# Designing an antibody Fv against a DUF4325 protein

The target is a DUF4325 domain-containing protein from Bacillales.

Target sequence: MVIQITDHVNHCVTNADGDIIRNLILGELLNENIVTVSFKNVLGVSSSFMNSAFIALLDDVSFEVIKKHLKIVHSTKTINDMMKKGVESV

Starting Fv, each chain numbered sequentially: VH: EVQLVQSGAEVKKPGASVKVSCKASGYTFTSYAMHWVRQAPGQGLEWIGYIFIKYGYITYRRKFQGRVTMTADTSTSTVYMELSSLRSEDTAVYYCARAGDKGDPVSPLAYWGQGTLVTVSS VL: DVQVTQSPSSLSASVGDRVTITCRSSQSSLFPFGYESFSWYLHKPGKAPQLLIYEDDKRASGVPDRFSGSGSGTDFTLTISSLQPEDFATYYCQQIYGEIYTFGQGTKVEIK

Predicted structure:
């Protein structure tokens, strides 16, 4: 399954924006399905969005499940750095 | 039957460009990513990047960023890889390779073209 | 930058031998959003490469069951349980990390 973020949210700003994306990802990960998330055409993200969409996945699935099933494409250095900082704060 | 048929061998001078084609058949062309991989003489395989037409995703290995361009023509089911500012070390066999899974651009490289020799010499 | 190193670089074996090739990646992520998987390819001169193993240990369609993949973390192994005449080739491991594909340098398997 491919999740194009801009198909599901207009902005990547709020926790509510992030929850929409997280629920789509989590639906696949709980069944141990491969899921791909695309940041194509995403102009910017907030830390609130990133925490709710991605970091909060760790509340429900393990590192290994995420690492082996969640693919991320068309990300940026800034977005990758925010993910890394978010994980380090947990 | 999935088939990937590449254009013929090319001889180029340093500083020129080359455009290699890969014509696909036997599957829904826009729904699978096409990757490019090369092998220089006496060397191993080297991944270049991919194009996924359905969503317009394109990714290149950093080493090739700025020199490589991947495009597609859906009317002929053909992917192109253009490499510019050629150097002697770009002499290699260039392969197109289709990702294995529909809709997943980072799946394994399940189907391969026959290869295209590009020779860069002065 | 991910480095993928195979061992050995070459080996000589006889038909019927058990062959083991190892692959080590320079990157083992403690980062959950760094997707990673390993694949193995067979390559003969004048032929296109052929996928053997994907997602660490899954056999590709049509690949005989004498081929198996195993491993975890940064260390992965291709095993050929009983080498056949058609198996003399160069073998490449490949890591997918994020969306970047990195091949090992190759292992040439030759007839003794």
């Amino acid at each position: 399954m491919v999740i194009q973020i801009t198909d599901h949210v207009n902005h990547c700003v709020t926790n509510a924006d992030g929850d929409i994306i997280r629920n789509l990802i989590l639906g696949e990960l709980l069944n141990e399905n491969i899921v791909t998330v695309s940041f194509k055409n995403v102009l910017g993200v907030s830390s609130s969005f990133m925490n709710s969409a991605f970091i909060a996945l760790l509340d429900d699935v393990s590192f290994e499940v995420i690492k082996k099933h969640l693919k991320i494409v068309h990300s940026t250095k800034t977005i990758n750095d925010m993910m890394k900082k978010g994980v380090e704060s947990v | 039957e999935v088939q990937l048929v590449q254009s013929g061998a090319e001889v180029k001078k340093p500083g020129a460009s080359v455009k290699v084609s890969c014509k696909a058949s036997g599957y829904t062309f826009t729904s699978y990513a096409m990757h490019w991989v090369r092998q220089a003489p006496g060397q191993g395989l080297e991944w270049i990047g991919y194009i996924f037409i359905k969503y317009g995703y394109i990714t290149y290995r950093r080493k090739f960023q700025g020199r490589v361009t991947m495009t597609a023509d859906t009317s002929t089911s053909t992917v192109y890889m253009e490499l510019s500012s050629l150097r002697s070390e770009d002499t290699a066999v260039y392969y197109c390779a289709r990702a294995g899974d529909k809709g997943d651009p980072v799946s394994p490289l399940a189907y391969w073209g026959q290869g295209t020799l590009v020779t860069v010499s002065s | 930058d991910v480095q993928v190193t195979q061992s050995p670089s070459s080996l000589s074996a006889s038909v019927g031998d058990r062959v083991t090739i190892t692959c080590r990646s320079s990157q083992s992520s403690l980062f959950p959003f760094g997707y990673e998987s390993f694949s193995w390819y067979l390559h003969k001169p004048g032929k296109a490469p052929q996928l053997l193993i994907y997602e660490d240990d899954k056999r590709a369609s049509g690949v005989p069951d004498r081929f198996s993949g195993s491993g975890s973390g940064t260390d992965f192994t291709l095993t050929i349980s009983s080498l056949q005449p058609e198996d003399f080739a160069t073998y490449y491991c490949q890591q997918i990390y994020g969306e970047i594909y990195t091949f090992g340098q190759g292992t040439k398997v030759e007839i003794k």

All structures and outcomes here are computed predictions, with nothing measured in a lab.

## Design 1

What is the expected binding outcome of VL L30M + F31G? Probably greatly diminished binding, so the starting design remains the incumbent.

VL Phe31 originally rests against target Met83, Lys84 and Val87, while VL Leu30 only grazes target Phe63. Glycine removes the ring and may loosen CDR-L1, but the variant cannot be placed reliably, and neither change is isolated.

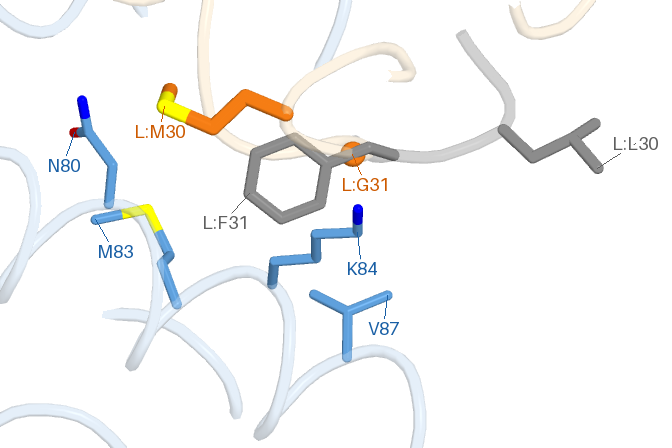
VL L30M + F31G near target Met83, Lys84 and Val87, with old side chains gray, new ones orange and target residues blue. Each close-up shows one of several predicted models, with close polar atoms joined by dashes; the description keeps to bonds found in a majority of the models.

## Design 2

Where does VL L30D land relative to the incumbent? Above it in predicted binding, so this change is carried forward.

Like leucine, aspartate merely brushes target Phe63, so contacts do not explain the gain. A polar side chain may better suit a position with so little packing against the target.

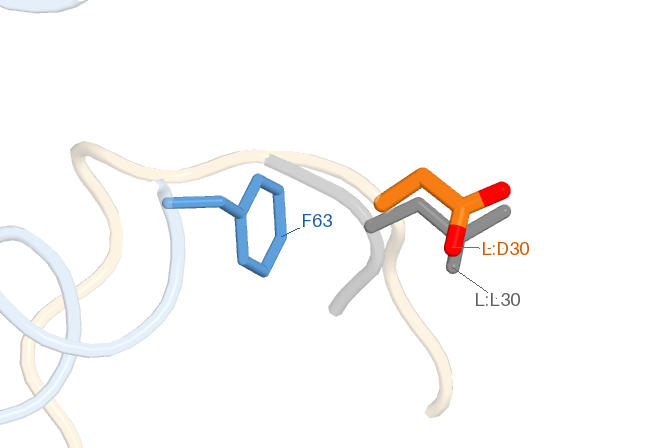
VL L30D beside target Phe63.

## Design 3

Does VL G34I + E36S make this a weaker binder? Yes, it is predicted to be weaker, and the incumbent stays.

VL Glu36 forms a salt bridge with target Lys67 and backbone hydrogen bonds with Lys67 and Lys68; serine holds no steady contact. VL Ile34 reaches target Asp81's neighbour Asn80, but VL Asp56 loses its salt bridge to target Lys68. Replacing glycine may reshape the loop.

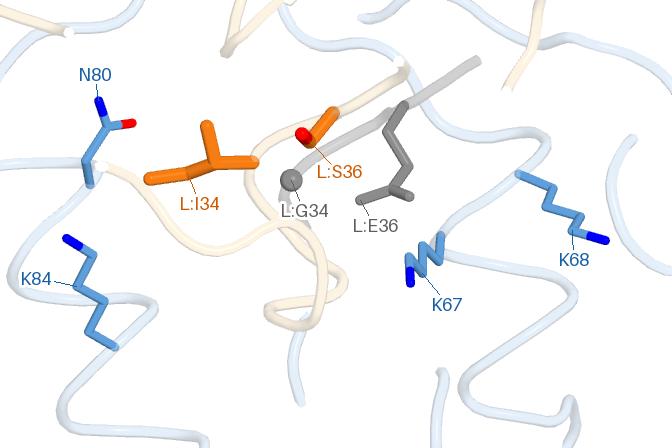
VL G34I + E36S with target Lys67, Lys68 and Asn80.

## Design 4

Does VL D30E + Y35T retain less affinity than the incumbent? Yes, far less in the prediction, so it is dropped.

VL Tyr35 lies against target Lys68, Leu70 and Lys71, whereas the smaller threonine hardly reaches Lys71. VL Glu30 pairs with target Lys84 but approaches the like-charged Glu88. Lost packing and repulsion could both contribute.

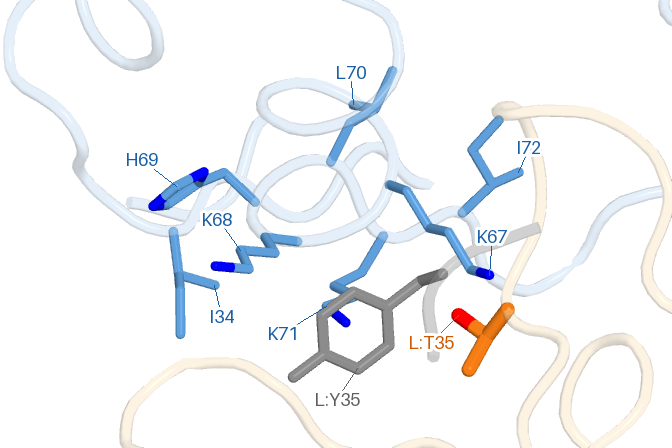
VL Y35T with target Lys68, Leu70 and Lys71.

## Design 5

How would you characterise the impact of VL D30I on the bound state? The modelled complex is strongly destabilised, and aspartate stays.

A faint contact with target Phe63 becomes a faint one with Lys84, which explains little. Perhaps hydrophobic, beta-branched isoleucine favors a different loop shape.

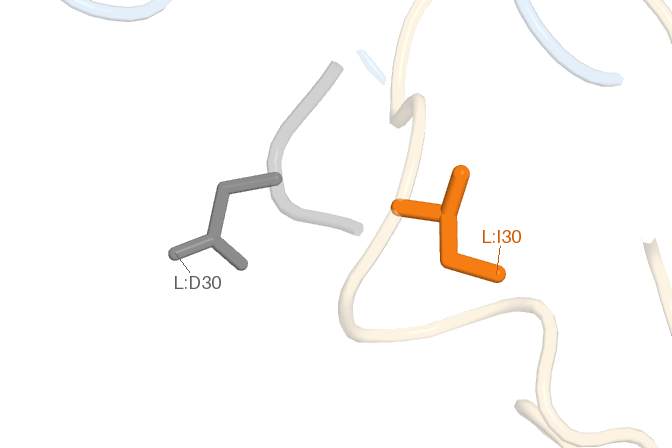
VL D30I, with the old binder laid onto the new pose and no target residue near enough to draw.

## Design 6

What binding outcome do you expect from VH Y57L + VL E36S? Probably improved binding, and both changes join the incumbent.

VH Leu57 gives up tyrosine's hydrogen bonds to target Gln4 and Ser38 but still nestles against Lys40, Val73 and His74. VH Thr59 gains a hydrogen bond to target His74, while VL Ser36 lacks glutamate's salt bridge to target Lys67. A better CDR-H2 fit may outweigh that loss, though neither change can be credited alone.

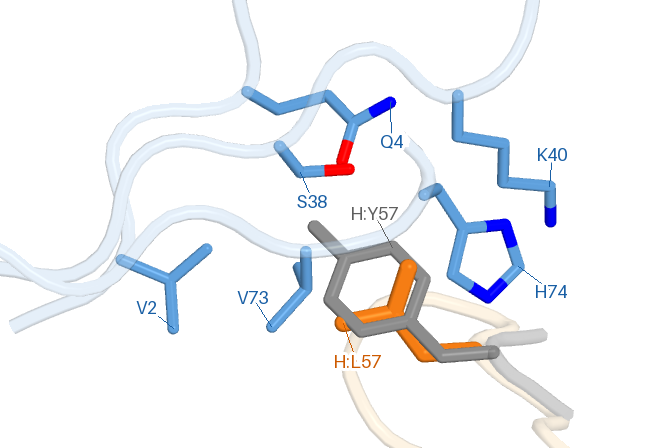
VH Y57L with target Gln4, Ser38, Lys40, Val73 and His74.

## Design 7

Where does VL F31R + Y35I land against the incumbent? Far below it in predicted binding, so neither change is kept.

VL Arg31 finds no lasting partner in place of the ring's contacts with target Met83, Lys84 and Val87. VL Ile35 loses tyrosine's packing against target Lys68 and Lys71. Added positive charge may also suit this lysine-rich surface poorly.

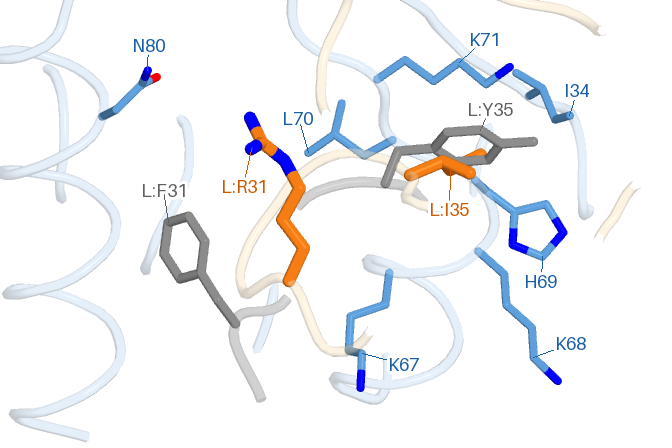
VL F31R + Y35I with target Lys67, Lys68 and Lys71.

## Design 8

Does VH L57Y + V106A weaken the binder? Yes, predicted binding is much weaker, and the incumbent stands.

VH Val106 holds target Lys71 through packing and a backbone hydrogen bond, but the variant has no dependable placement. Earlier designs accommodate VH Tyr57, so the smaller alanine is the likelier cause, though it is not tested alone.

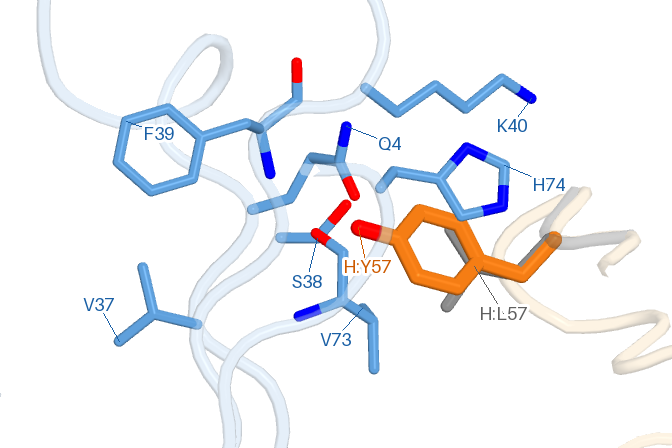
VH L57Y, laid onto the earlier design's pose, near target Lys40, Val73 and His74.

## Design 9

Does VH Y55W + G56D retain less affinity than the incumbent? No, its predicted affinity is about the same, and the incumbent stays.

The larger VH Trp55 covers target Gln4 as well as Val2. VH Asp56 keeps the backbone hydrogen bond to target Lys40 and adds a salt bridge. The cost of shedding water may offset these extra contacts.

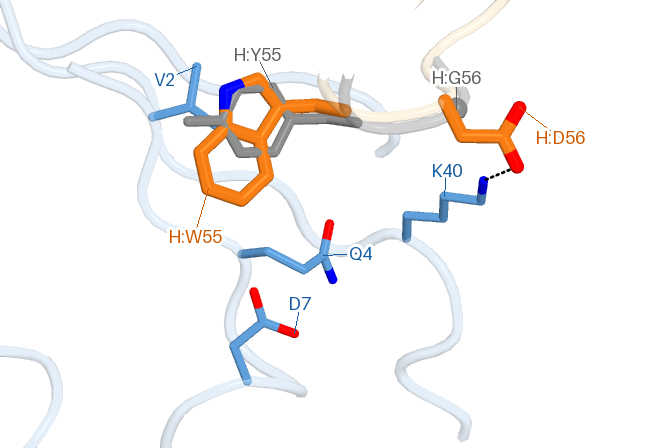
VH Y55W + G56D with target Val2, Gln4 and Lys40.

## Design 10

How does VH D104P affect the bound state? It is predicted to be greatly destabilised, so the change is dropped.

VH Asp104 leans on target Lys71 and forms a salt bridge with it; with proline, no trustworthy complex emerges. Besides removing charge, proline restricts the backbone and lacks an amide hydrogen, which may distort CDR-H3.

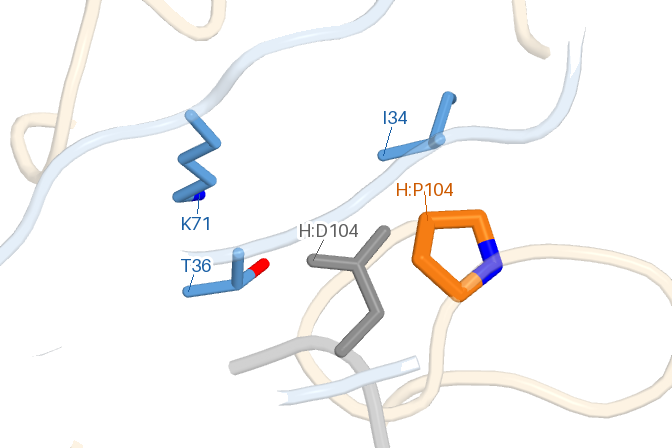
VH D104P with target Ile34, Thr36 and Lys71.

## Design 11

What is the expected outcome of VH D104T + VL F31N? Probably improved binding, making this the new incumbent.

VH Thr104 trades the salt bridge with target Lys71 for a hydrogen bond to Thr36. VL Asn31 leaves the target's Met83 helix for Phe63 and Lys67, hydrogen bonding to the latter's backbone. VH Tyr55 also gains a bond to target Val2's backbone. Small polar groups seem to fit here, but their separate contributions are unknown.

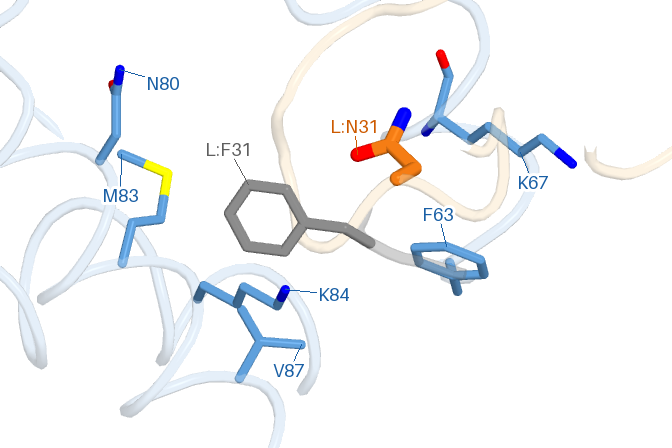
VL F31N with target Phe63, Lys67, Met83 and Val87.

## Design 12

Where does VH S107R + VL S29G fall relative to the incumbent? Far below it in the prediction, and it is set aside.

VH Ser107 only skims target Lys71, whereas arginine brings a like charge close, suggesting repulsion. VL Gly29 gains a backbone hydrogen bond to target Lys67, but VL Asn31 loses its hold there.

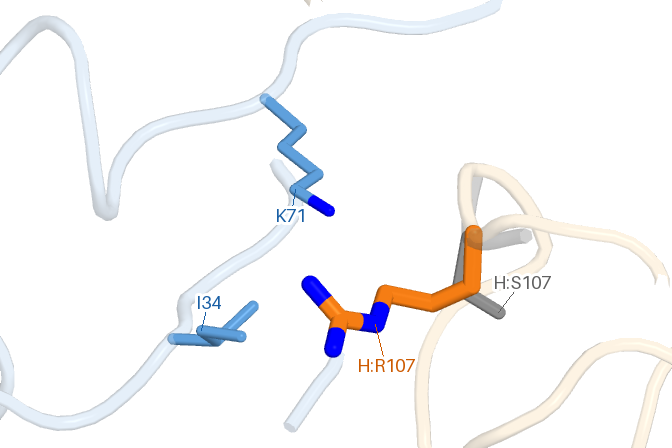
VH S107R with target Ile34 and Lys71.

## Design 13

Does VH I58S + G103F make a weaker binder? Yes, a much weaker one by prediction, so the incumbent remains.

VH Ser58 preserves the backbone hydrogen bond to target His74. VH Gly103 bonds backbone to backbone with target Met1, while phenylalanine manages only glancing contacts. Its bulk may prevent that close approach.

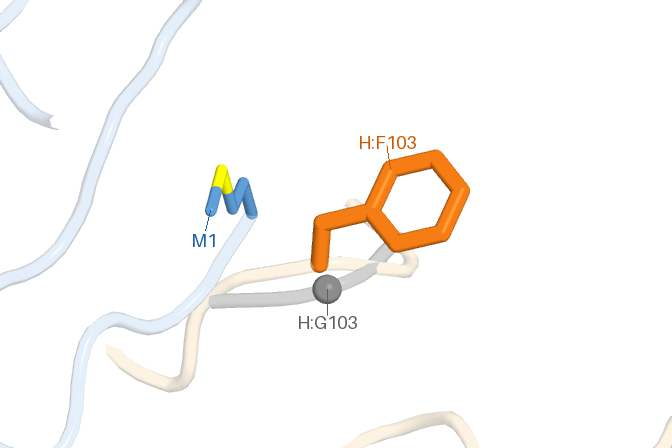
VH G103F beside target Met1.

## Design 14

Does VH I58D + VL F33Q retain less affinity? Yes, its computed affinity is far lower, and both changes are dropped.

VL Phe33 sits among target Leu58, Ile66, Leu70, Met83 and Val87. Glutamine instead meets target Asn80, Asp81 and Lys84. VH Asp58 keeps the backbone bond to target His74, so leaving the hydrophobic pocket is the likelier cost.

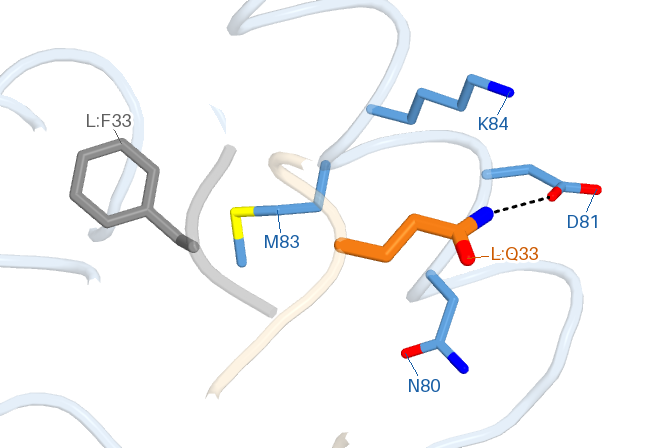
VL F33Q near target Asn80, Asp81 and Lys84, with the old binder laid onto the new pose.

## Design 15

What does VH V106D + VL S29Y do to the bound state? The modelled complex is severely destabilised, leaving the incumbent in place.

No reliable arrangement is found, so contacts cannot settle why. Aspartate may be a poor substitute for valine's nonpolar packing against target Lys71, and tyrosine adds bulk where VL Ser29 grazes target Lys67.

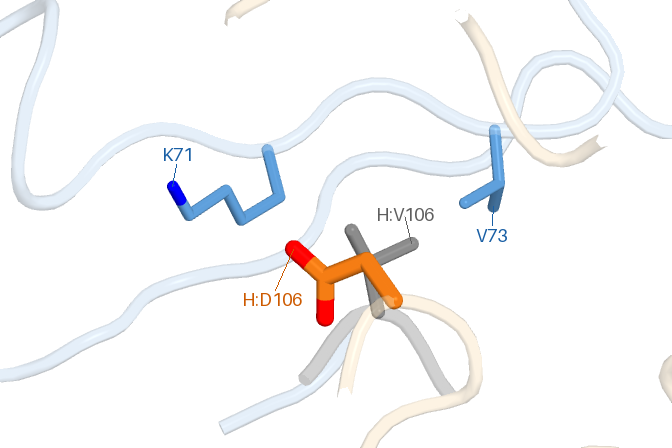
VH V106D with target Lys71 and Val73.

## Design 16

What binding outcome is expected from VH I58N + V106K? Probably sharply diminished binding, so neither is carried forward.

VH Asn58 retains the backbone bond to target His74. VH Lys106 touches target Lys71 and Val73 and bonds to Ile72's backbone, but the hydrogen bonds to target Lys71 and Met1 disappear. The long, charged side chain may displace CDR-H3.

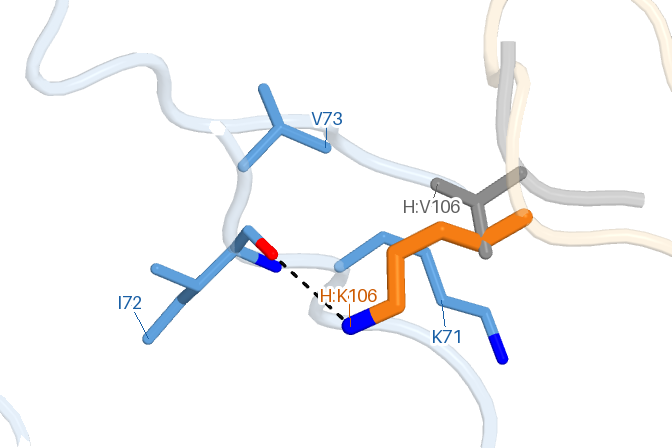
VH V106K with target Lys71, Ile72 and Val73.

## Design 17

Where does VL F33M land relative to the incumbent? Below it in predicted binding, so phenylalanine stays.

Methionine occupies the same pocket, adding target Phe54 and Ile55 while losing Leu70, and VL Asn31 releases target Lys67. A flexible chain may anchor the loop less firmly than a rigid ring.

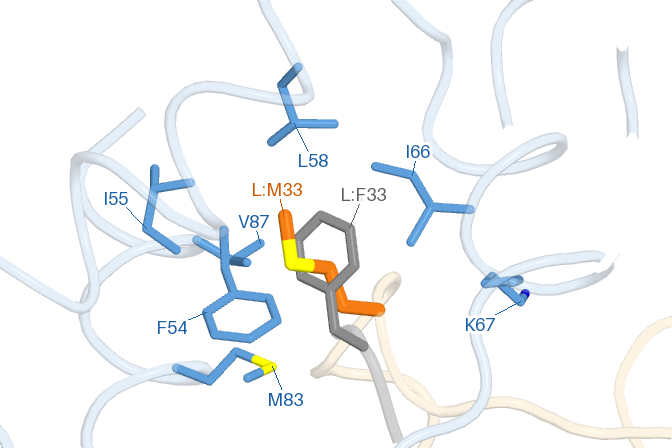
VL F33M with target Phe54, Ile55, Leu58, Ile66, Met83 and Val87.

## Design 18

Does VH Y55M + L57D weaken the binder? Yes, it is predicted to be far weaker, and the incumbent holds.

VH Met55 still touches target Val2 but lacks tyrosine's hydrogen bond. VH Asp57 forms a salt bridge with target Lys40 and a hydrogen bond with His74, both formerly leucine's packing partners. However, the binder shifts and loses backbone bonds to target Met1, Lys40 and His74, which may outweigh those gains.

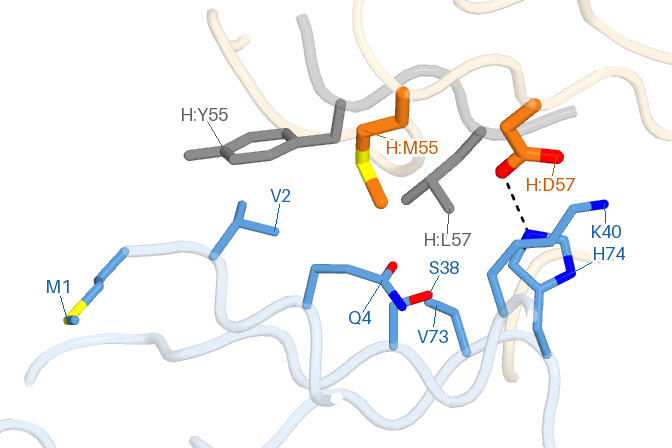
VH Y55M + L57D with target Val2, Lys40 and His74.

## What this target wants from a binder

The best is design 11, predicted to bind far better than the start. It carries VH Y57L + D104T and VL L30D + F31N + E36S.

Final sequence: VH: EVQLVQSGAEVKKPGASVKVSCKASGYTFTSYAMHWVRQAPGQGLEWIGYIFIKYGLITYRRKFQGRVTMTADTSTSTVYMELSSLRSEDTAVYYCARAGDKGTPVSPLAYWGQGTLVTVSS VL: DVQVTQSPSSLSASVGDRVTITCRSSQSSDNPFGYSSFSWYLHKPGKAPQLLIYEDDKRASGVPDRFSGSGSGTDFTLTISSLQPEDFATYYCQQIYGEIYTFGQGTKVEIK

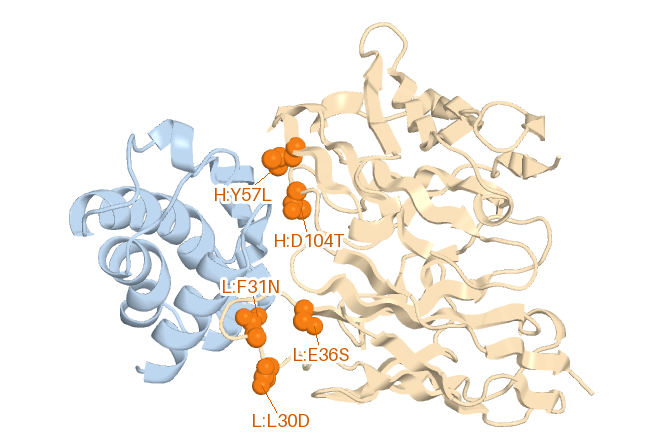
The final complex, with the target pale blue, the binder pale orange and side chains that differ from the start as orange spheres.

On the target's helical side, the predictions favor an aromatic anchor, VL Phe33, in the hydrophobic pocket. Around it, VL Pro32 meets target Lys84 and Val87, and VL Tyr35 lies against target Lys71. Aspartate beats leucine and isoleucine at VL position 30, while polar VL Asn31 and Ser36 succeed within paired changes.

Along the target's strands and loops, they favor side chains that preserve backbone hydrogen bonds: tiny VH Gly103 at target Met1, compact nonpolar VH Val106 at target Lys71, and VH Leu57 between target Lys40 and His74. VH Tyr55 and Thr104 add hydrogen bonds to target Val2 and Thr36, respectively. Most of these preferences are inferred from paired changes.

The predictions argue against proline at VH position 104 and, less directly, against a polar pocket anchor, bulk at VH position 103, charge at VH position 106 and arginine near the target's lysines. An extra salt bridge does not by itself promise better predicted binding.